The starting design is an antibody Fv that sits against a mostly helical surface of its target, an NADH-ubiquinone oxidoreductase complex 1/LYR family protein from leotiomyceta. All three heavy-chain and all three light-chain CDR loops take part, mixing nonpolar packing with hydrogen bonds and salt bridges.

Target sequence: MTTPQLRHQVIQIYKELLFLGREYPLGYQFFRERLHRAFASQAHVTDEAKIVDGIRRAEYVKKEIEAL

Starting design: VH: EVQLLESGGGLVQPGGSLRLSCAASGFTFSDYDMSWVRQAPGKGLEWVSSISDGGSSSPYADSVKGRFTISRDNSKNTLYLQMNSLRAEDTAVYYCAREKIDEGLFGWYMDVWGQGTTVTVSS VL: QAVLTQPASLSASPGASASLTCTLRSGISVGGFAIYWYQQKPGSPPQYLLRYFSDSNKQQGSGVPSRFSGSKDASANAGILLISGLQSEDEADYYCMIDNILEDVFGGGTKLTVL

Predicted starting complex, target first:
């Protein structure tokens, strides 16, 4: 089932981004607050193609943070 | 009708200080992140800083880190920018903007902008 | 090494189309970014126009005419703002922007002249 697989990926990316955000203590609270709201807003998205777009976008954010 | 109105701009000498205000109306201010974006004369837009709806610690552009402080008072529906140690290159129109989440894309964009207030740093 | 590069100016005739490019620096791929577009007319603040991520995931700003649209050119690593049926009121500065959660990054802007 694609929706349960997509939800698992969303949760996994959220956890990875929270872990990476620990590397930025001066901006960490702002980052956490925005990350939480971004994931909450993902819960309201029902179009599976848009959910996939969100996952792809989040993985690019992860890559940018890792390259810092 | 959502409105943002900046004030507090003016002429100041290098090394001086200035505090900008942005009065918000027509929406629930405490539900939105806010930002300052500046534009030097004849130049493009430069993001300065953003602040969360609750006023947590905030990121800053490298050009202003350590000199500028963004803050907000949700009881007064007002966003602030404290500018210290001003330099000639800080001369710009300063816009406040309301940031809106781009639902599902992990992004924020400025959906409403104020009219701007002008800061001139000159001896 | 600007993150986003836009040509400084572009001219086009009334009724024609203009294609405004926003090129991401090497090392980041346009395919992973939503590209946000703003219009600024002389003496006025910027206004939000639209955002493009993909053909199935795009957003038009409130009141923005459908002759404004977004796209991407993956081979050029660029976001594109297309303005068709150009009108004299489309003469303005146009800025692209990306967001990485912590900060917003603007392009340098393109001045569009309608002649």
């Amino acid at each position: 089932m694609t929706t349960p697989q997509l939800r698992h990926q969303v949760i996994q990316i959220y956890k990875e981004l929270l872990f990476l955000g620990r590397e930025y203590p001066l901006g960490y609270q702002f980052f956490r607050e925005r990350l939480h709201r971004a994931f909450a807003s993902q819960a309201h998205v029902t179009d599976e193609a848009k959910i996939v777009d969100g996952i792809r976008r989040a993985e690019y954010v992860k890559k940018e943070i890792e390259a810092l | 009708e959502v409105q943002l109105l900046e004030s507090g701009g003016g002429l100041v000498q290098p090394g001086g200080s200035l505090r900008l205000s942005c009065a918000a109306s027509g929406f629930t201010f405490s539900d939105y992140d806010m930002s300052w974006v500046r534009q030097a004369p004849g130049k493009g837009l430069e993001w300065v800083s953003s602040i969360s709806d609750g006023g947590s610690s905030s990121p800053y552009a490298d050009s202003v880190k350590g000199r500028f402080t963004i803050s907000r008072d949700n009881s007064k529906n007002t966003l602030y920018l404290q500018m210290n140690s001003l330099r000639a290159e800080d001369t710009a129109v300063y816009y406040c903007a309301r940031e809106k989440i781009d639902e599902g894309l992990f992004g924020w964009y400025m959906d409403v902008w104020g009219q701007g207030t002008t800061v001139t740093v000159s001896s | 090494q600007a993150v986003l590069t836009q040509p400084a100016s572009l001219s086009a005739s009334p009724g024609a189309s203009a294609s405004l490019t926003c090129t991401l620096r090497s090392g980041i791929s346009v395919g992973g970014f939503a590209i946000y577009w703003y219009q600024q007319k002389p003496g006025s603040p910027p206004q939000y126009l639209l955002r493009y991520f993909s053909d199935s995931n795009k957003q038009q700003g409130s009141g923005v005419p459908s002759r404004f649209s977004g796209s991407k050119d993956a081979s050029a690593n660029a976001g594109i703002l297309l303005i068709s049926g150009l009108q004299s009121e489309d003469e303005a500065d146009y800025y692209c922007m990306i967001d990485n959660i912590l900060e917003d990054v603007f392009g340098g802007g393109t001045k569009l002249t309608v002649l």

Residues are numbered sequentially along each chain, not by an antibody scheme. The structures and binding effects described here may be plausible, but all are computed and none is measured. Each round tests one substitution on the incumbent, the best design so far.

Round 1 changes heavy-chain Gly104 to Arg in CDR-H3, where the glycine backbone hydrogen-bonds to target Ser41. The result is a predicted loss, and the start remains the incumbent. The variant cannot be placed reliably, so its contacts are unknown. The loop may need glycine's flexibility or lack room for a long, charged side chain.

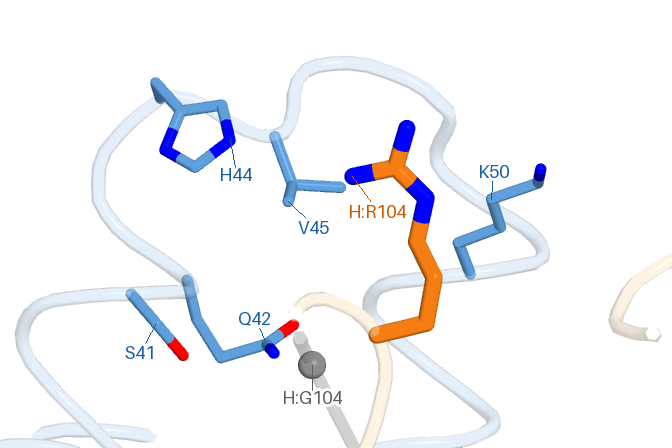
Heavy-chain Gly104 to Arg, with the old residue in gray, the new one in orange, and target Ser41, Gln42, His44, Val45 and Lys50 in blue. These views use one predicted model apiece and draw its polar contacts as dashes; the description keeps to bonds found in a majority of the models.

Round 2 takes light-chain Phe53 to Glu. This CDR-L2 ring lies against target Asp53, Arg56 and Arg57. The substitution is predicted to destabilize the complex, and no dependable pose emerges. Although the arginines might seem to invite an acid, glutamate probably gives up useful packing while bringing a like charge near target Asp53.

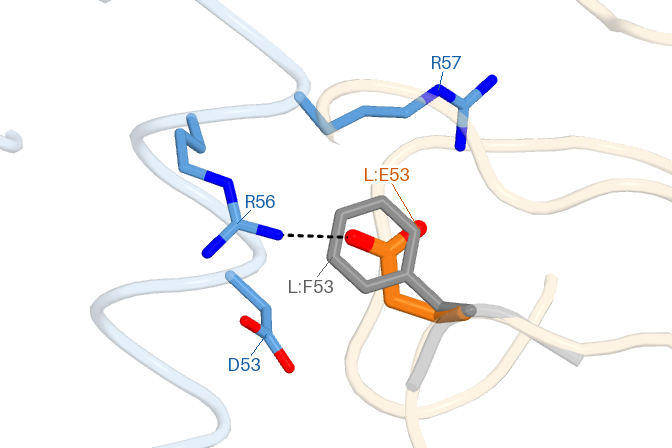
Light-chain Phe53 to Glu, beside target Asp53, Arg56 and Arg57.

In round 3, heavy-chain Trp108 to Phe alters a CDR-H3 residue that rests on target Arg34. The variant is less likely to bind, by the model. Its placement is uncertain, but a smaller ring may cover the arginine less well.

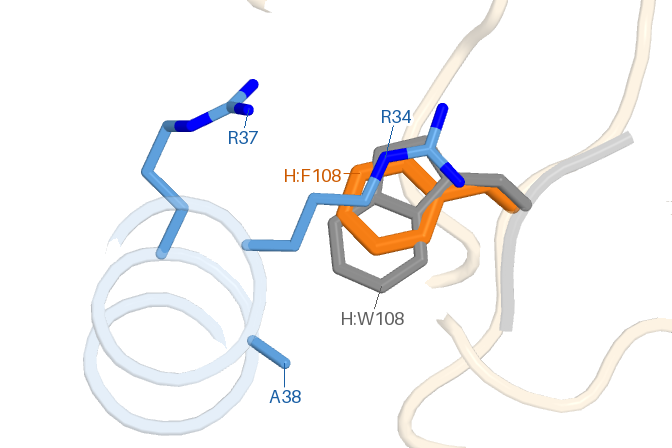
Heavy-chain Trp108 to Phe, with target Arg34, Arg37 and Ala38.

Round 4 tests heavy-chain Glu103 to Tyr, at a CDR-H3 position touching target Ser41. Predicted binding is about unchanged, so the incumbent stays. Tyrosine touches the same serine, while light-chain Asn57 loses contact with target Lys50. The ring seems to offer nothing that glutamate does not.

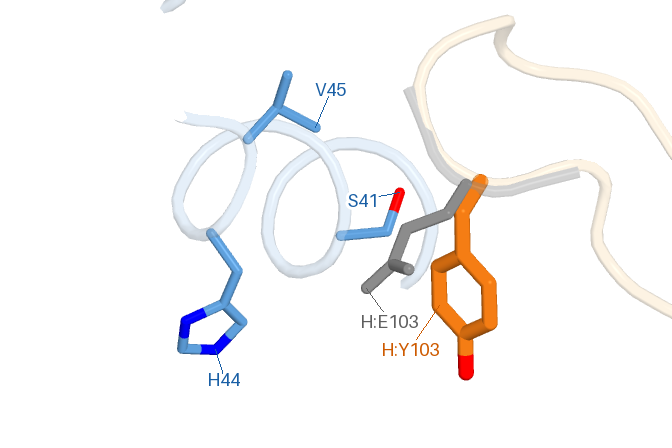
Heavy-chain Glu103 to Tyr, near target Ser41, His44 and Val45.

Round 5 changes heavy-chain Trp108 to Tyr, again replacing the indole on target Arg34. This is computed to be unfavorable. There is no trustworthy pose to inspect, but adding a hydroxyl to the smaller ring apparently does not make it a substitute for tryptophan.

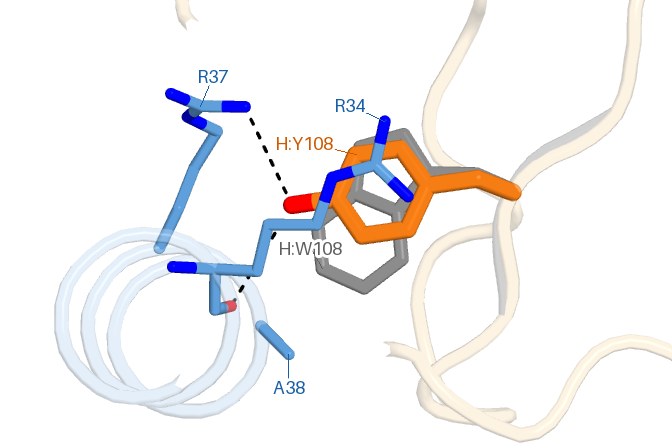
Heavy-chain Trp108 to Tyr, with target Arg34, Arg37 and Ala38.

Round 6, heavy-chain Ile101 to Gly, removes a CDR-H3 side chain that meets target Arg37 and Ala38. The computed effect is roughly neutral, and the substitution is not kept. Glycine makes no lasting contact. Heavy-chain Gly104 loses its hydrogen bond to target Ser41, and light-chain Asn57 leaves target Lys50. Heavy-chain Glu103 now reaches target Ala38, which may partly compensate.

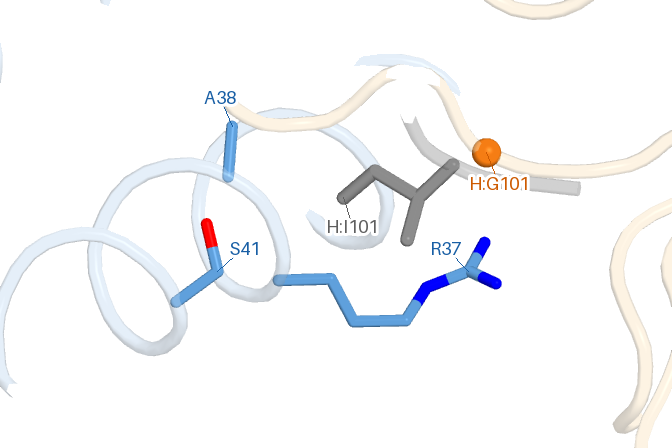
Heavy-chain Ile101 to Gly, beside target Arg37, Ala38 and Ser41.

Round 7 takes light-chain Asp99 to Asn in CDR-L3. The aspartate forms a salt bridge with target Arg34 and a backbone hydrogen bond with target Arg57. The outcome is a predicted gain, and this variant becomes the incumbent. Asparagine keeps the hydrogen bond and loses the salt bridge, so the contacts do not explain the result. Since heavy-chain Asp33 and Glu99 already pair with target Arg34, another acid may cost more to strip of water than it returns.

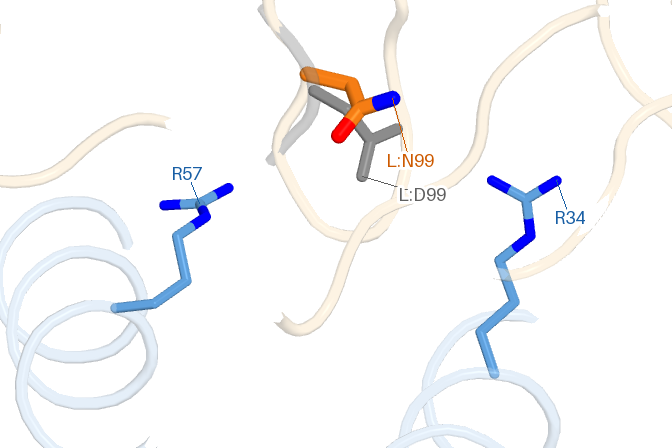
Light-chain Asp99 to Asn, with target Arg34 and Arg57.

In round 8, light-chain Phe33 to Tyr modifies a CDR-L1 ring lying on target Arg57. The substitution is predicted to stabilize the complex and is carried forward. Tyrosine retains that packing, and it also touches and hydrogen-bonds to target Glu64. The likely benefit is a hydroxyl that finds a partner while the ring goes on doing its job.

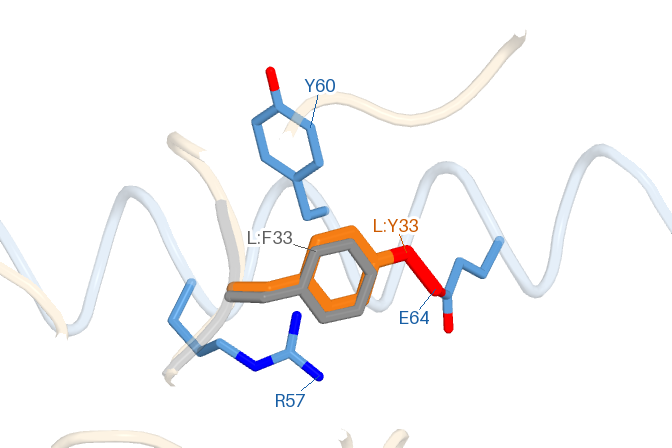
Light-chain Phe33 to Tyr, among target Arg57, Tyr60 and Glu64.

Round 9 changes light-chain Phe53 to Pro, replacing the ring that spans target Asp53, Arg56 and Arg57. A large predicted loss follows. Proline holds no consistent contact with the target and may also distort the loop. Together with the glutamate variant, this suggests that the broad aromatic surface matters.

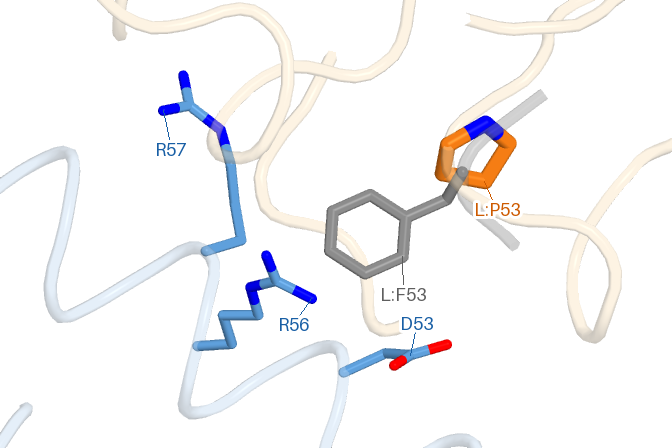
Light-chain Phe53 to Pro, beside target Asp53, Arg56 and Arg57.

Round 10 tries heavy-chain Trp108 to Tyr on the present incumbent, where tryptophan still lies against target Arg34. By the model, the variant is less likely to bind. This time tyrosine can be seen touching the arginine. Heavy-chain Phe106 trades target Gly54 for Leu17, and light-chain Asn57 gains packing with target Asp53. All the variants at position 108 are consistent with a preference for the larger indole, perhaps through better cation–π contact.

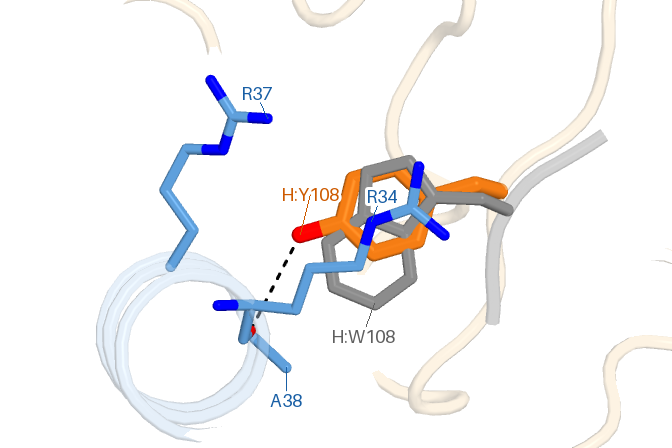
Heavy-chain Trp108 to Tyr in round 10, with target Arg34, Arg37 and Ala38.

Round 11 takes heavy-chain Phe106 to Leu. This CDR-H3 ring sits among target Ala38, Phe39, Gly54, Arg57 and Ala58. The change is computed to be favorable and joins the incumbent. Leucine contacts target Tyr14 and Ala58. Elsewhere, heavy-chain Ser57 meets target Gln29 and heavy-chain Glu103 hydrogen-bonds to target His44, while heavy-chain Gly104 loses its bond to target Ser41 and light-chain Tyr33 keeps only its hydrogen bond with target Glu64. Leucine has fewer partners than the ring did, but it may fit more easily between the helices and let the loop settle.

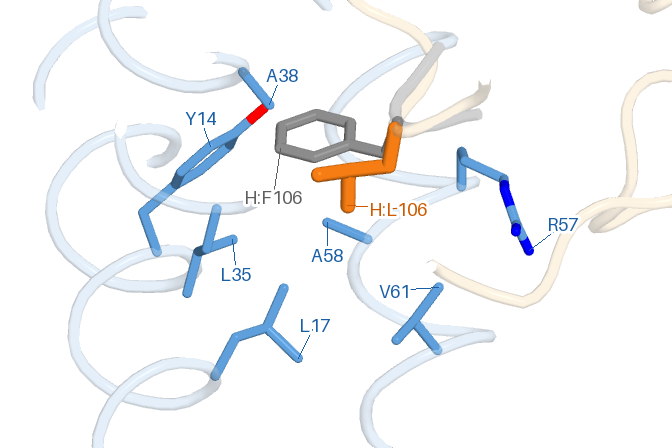
Heavy-chain Phe106 to Leu, among target Tyr14, Leu17, Leu35, Ala38, Arg57, Ala58 and Val61.

Round 12 tests heavy-chain Pro59 to Leu in CDR-H2, where proline rests against target Phe30. It is predicted to destabilize the complex greatly. Leucine still touches that ring, but the hydrogen bonds from heavy-chain Ser57 to the target Phe30 backbone and from heavy-chain Glu103 to target His44 disappear, even as some packing is gained. Proline's compact, rigid shape may hold its neighbors in position.

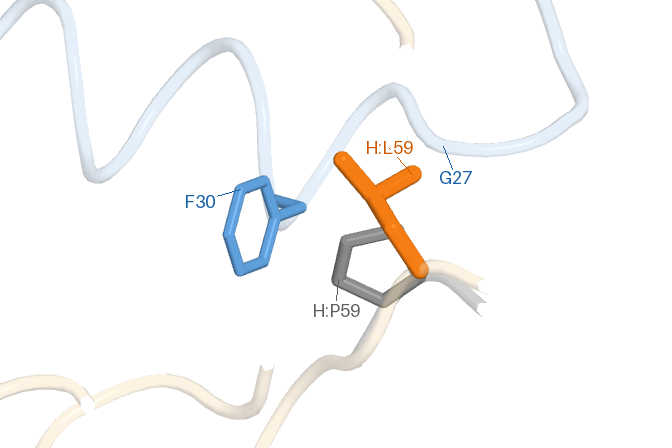
Heavy-chain Pro59 to Leu, near target Gly27 and Phe30.

In round 13, light-chain Tyr33 to His replaces the residue that lies on target Arg57 and hydrogen-bonds to target Glu64. This gives a predicted loss. Histidine hydrogen-bonds to both but packs against target Tyr60 instead, and several heavy-chain contacts shift. A six-membered ring on the arginine may be worth more than an extra polar contact.

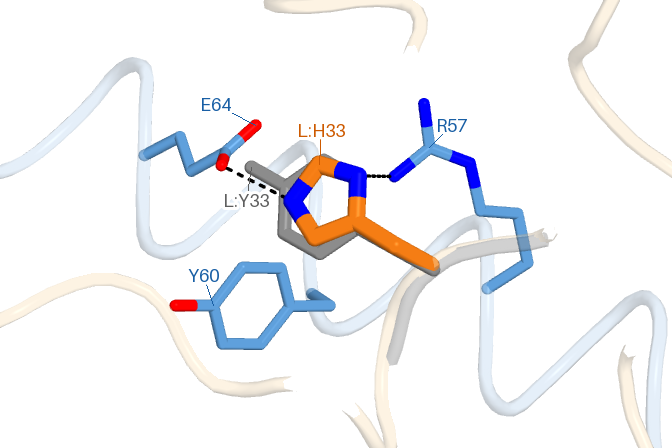
Light-chain Tyr33 to His, among target Arg57, Tyr60 and Glu64.

Round 14 changes light-chain Ile101 to Gly in CDR-L3. The isoleucine nestles against target Phe31 and Arg34, with a backbone hydrogen bond to the latter. The substitution is computed to be strongly unfavorable. Those contacts give way to a backbone hydrogen bond with target Glu64. Removing the side chain probably leaves a nonpolar patch uncovered and frees the loop to move.

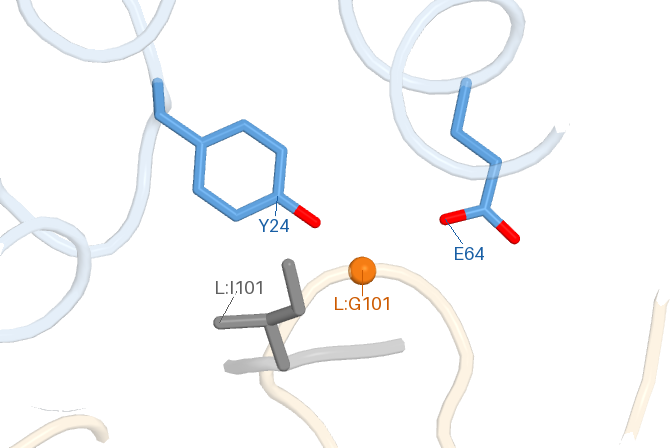
Light-chain Ile101 to Gly, with the old binder laid onto the new pose, near target Tyr24 and Glu64.

Round 15 takes heavy-chain Leu105 to Thr. This CDR-H3 leucine touches target Asp53 and makes a backbone hydrogen bond with target Arg57. The variant is far less likely to bind, by the model. With no reliable pose, the cause is uncertain, though a short, β-branched side chain could both lose packing and disturb the backbone.

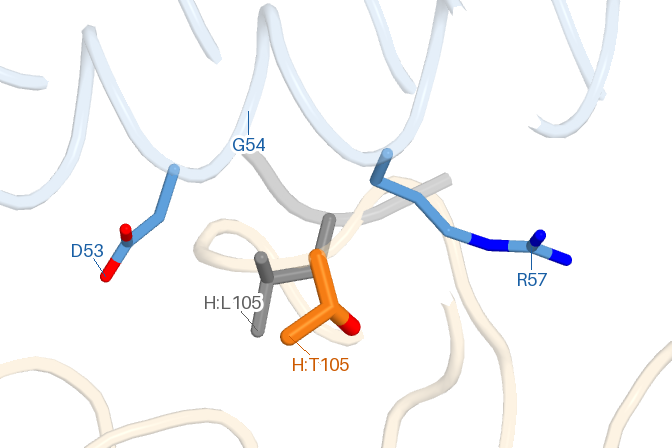
Heavy-chain Leu105 to Thr, beside target Asp53, Gly54 and Arg57.

The best design in the series is the incumbent from round 11, which carries light-chain Asp99 to Asn, light-chain Phe33 to Tyr and heavy-chain Phe106 to Leu. It shows a large predicted gain over the start, and its interface is modelled with confidence.

Final design: VH: EVQLLESGGGLVQPGGSLRLSCAASGFTFSDYDMSWVRQAPGKGLEWVSSISDGGSSSPYADSVKGRFTISRDNSKNTLYLQMNSLRAEDTAVYYCAREKIDEGLLGWYMDVWGQGTTVTVSS VL: QAVLTQPASLSASPGASASLTCTLRSGISVGGYAIYWYQQKPGSPPQYLLRYFSDSNKQQGSGVPSRFSGSKDASANAGILLISGLQSEDEADYYCMINNILEDVFGGGTKLTVL

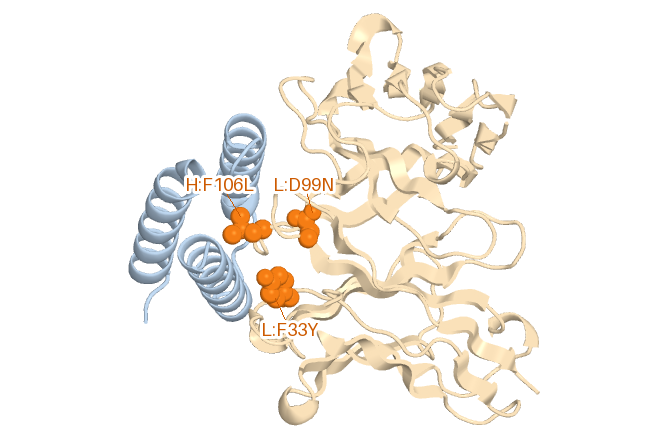
The whole final complex, with the target in pale blue, the binder in pale orange and the side chains that differ from the start as orange spheres.

The predictions favor a binder that covers target Arg34 and Arg57 with broad side chains. At Arg34, these are heavy-chain Trp108 and light-chain Ile101, with heavy-chain Asp33 and Glu99 supplying charge and a neutral amide preferred at light-chain 99. At Arg57, they are light-chain Phe53 and Tyr33, the latter also hydrogen-bonding to target Glu64. Leucine suits heavy-chain 105 and 106, and proline suits heavy-chain 59, against target Phe30. Heavy-chain 101 and 103 appear more tolerant, though each is tested only once.

The largest predicted losses argue against proline at light-chain 53, glycine at light-chain 101, leucine at heavy-chain 59 and threonine at heavy-chain 105. The predictions also disfavor smaller rings at heavy-chain 108 and light-chain 33, an acid at light-chain 53, and arginine in place of heavy-chain Gly104.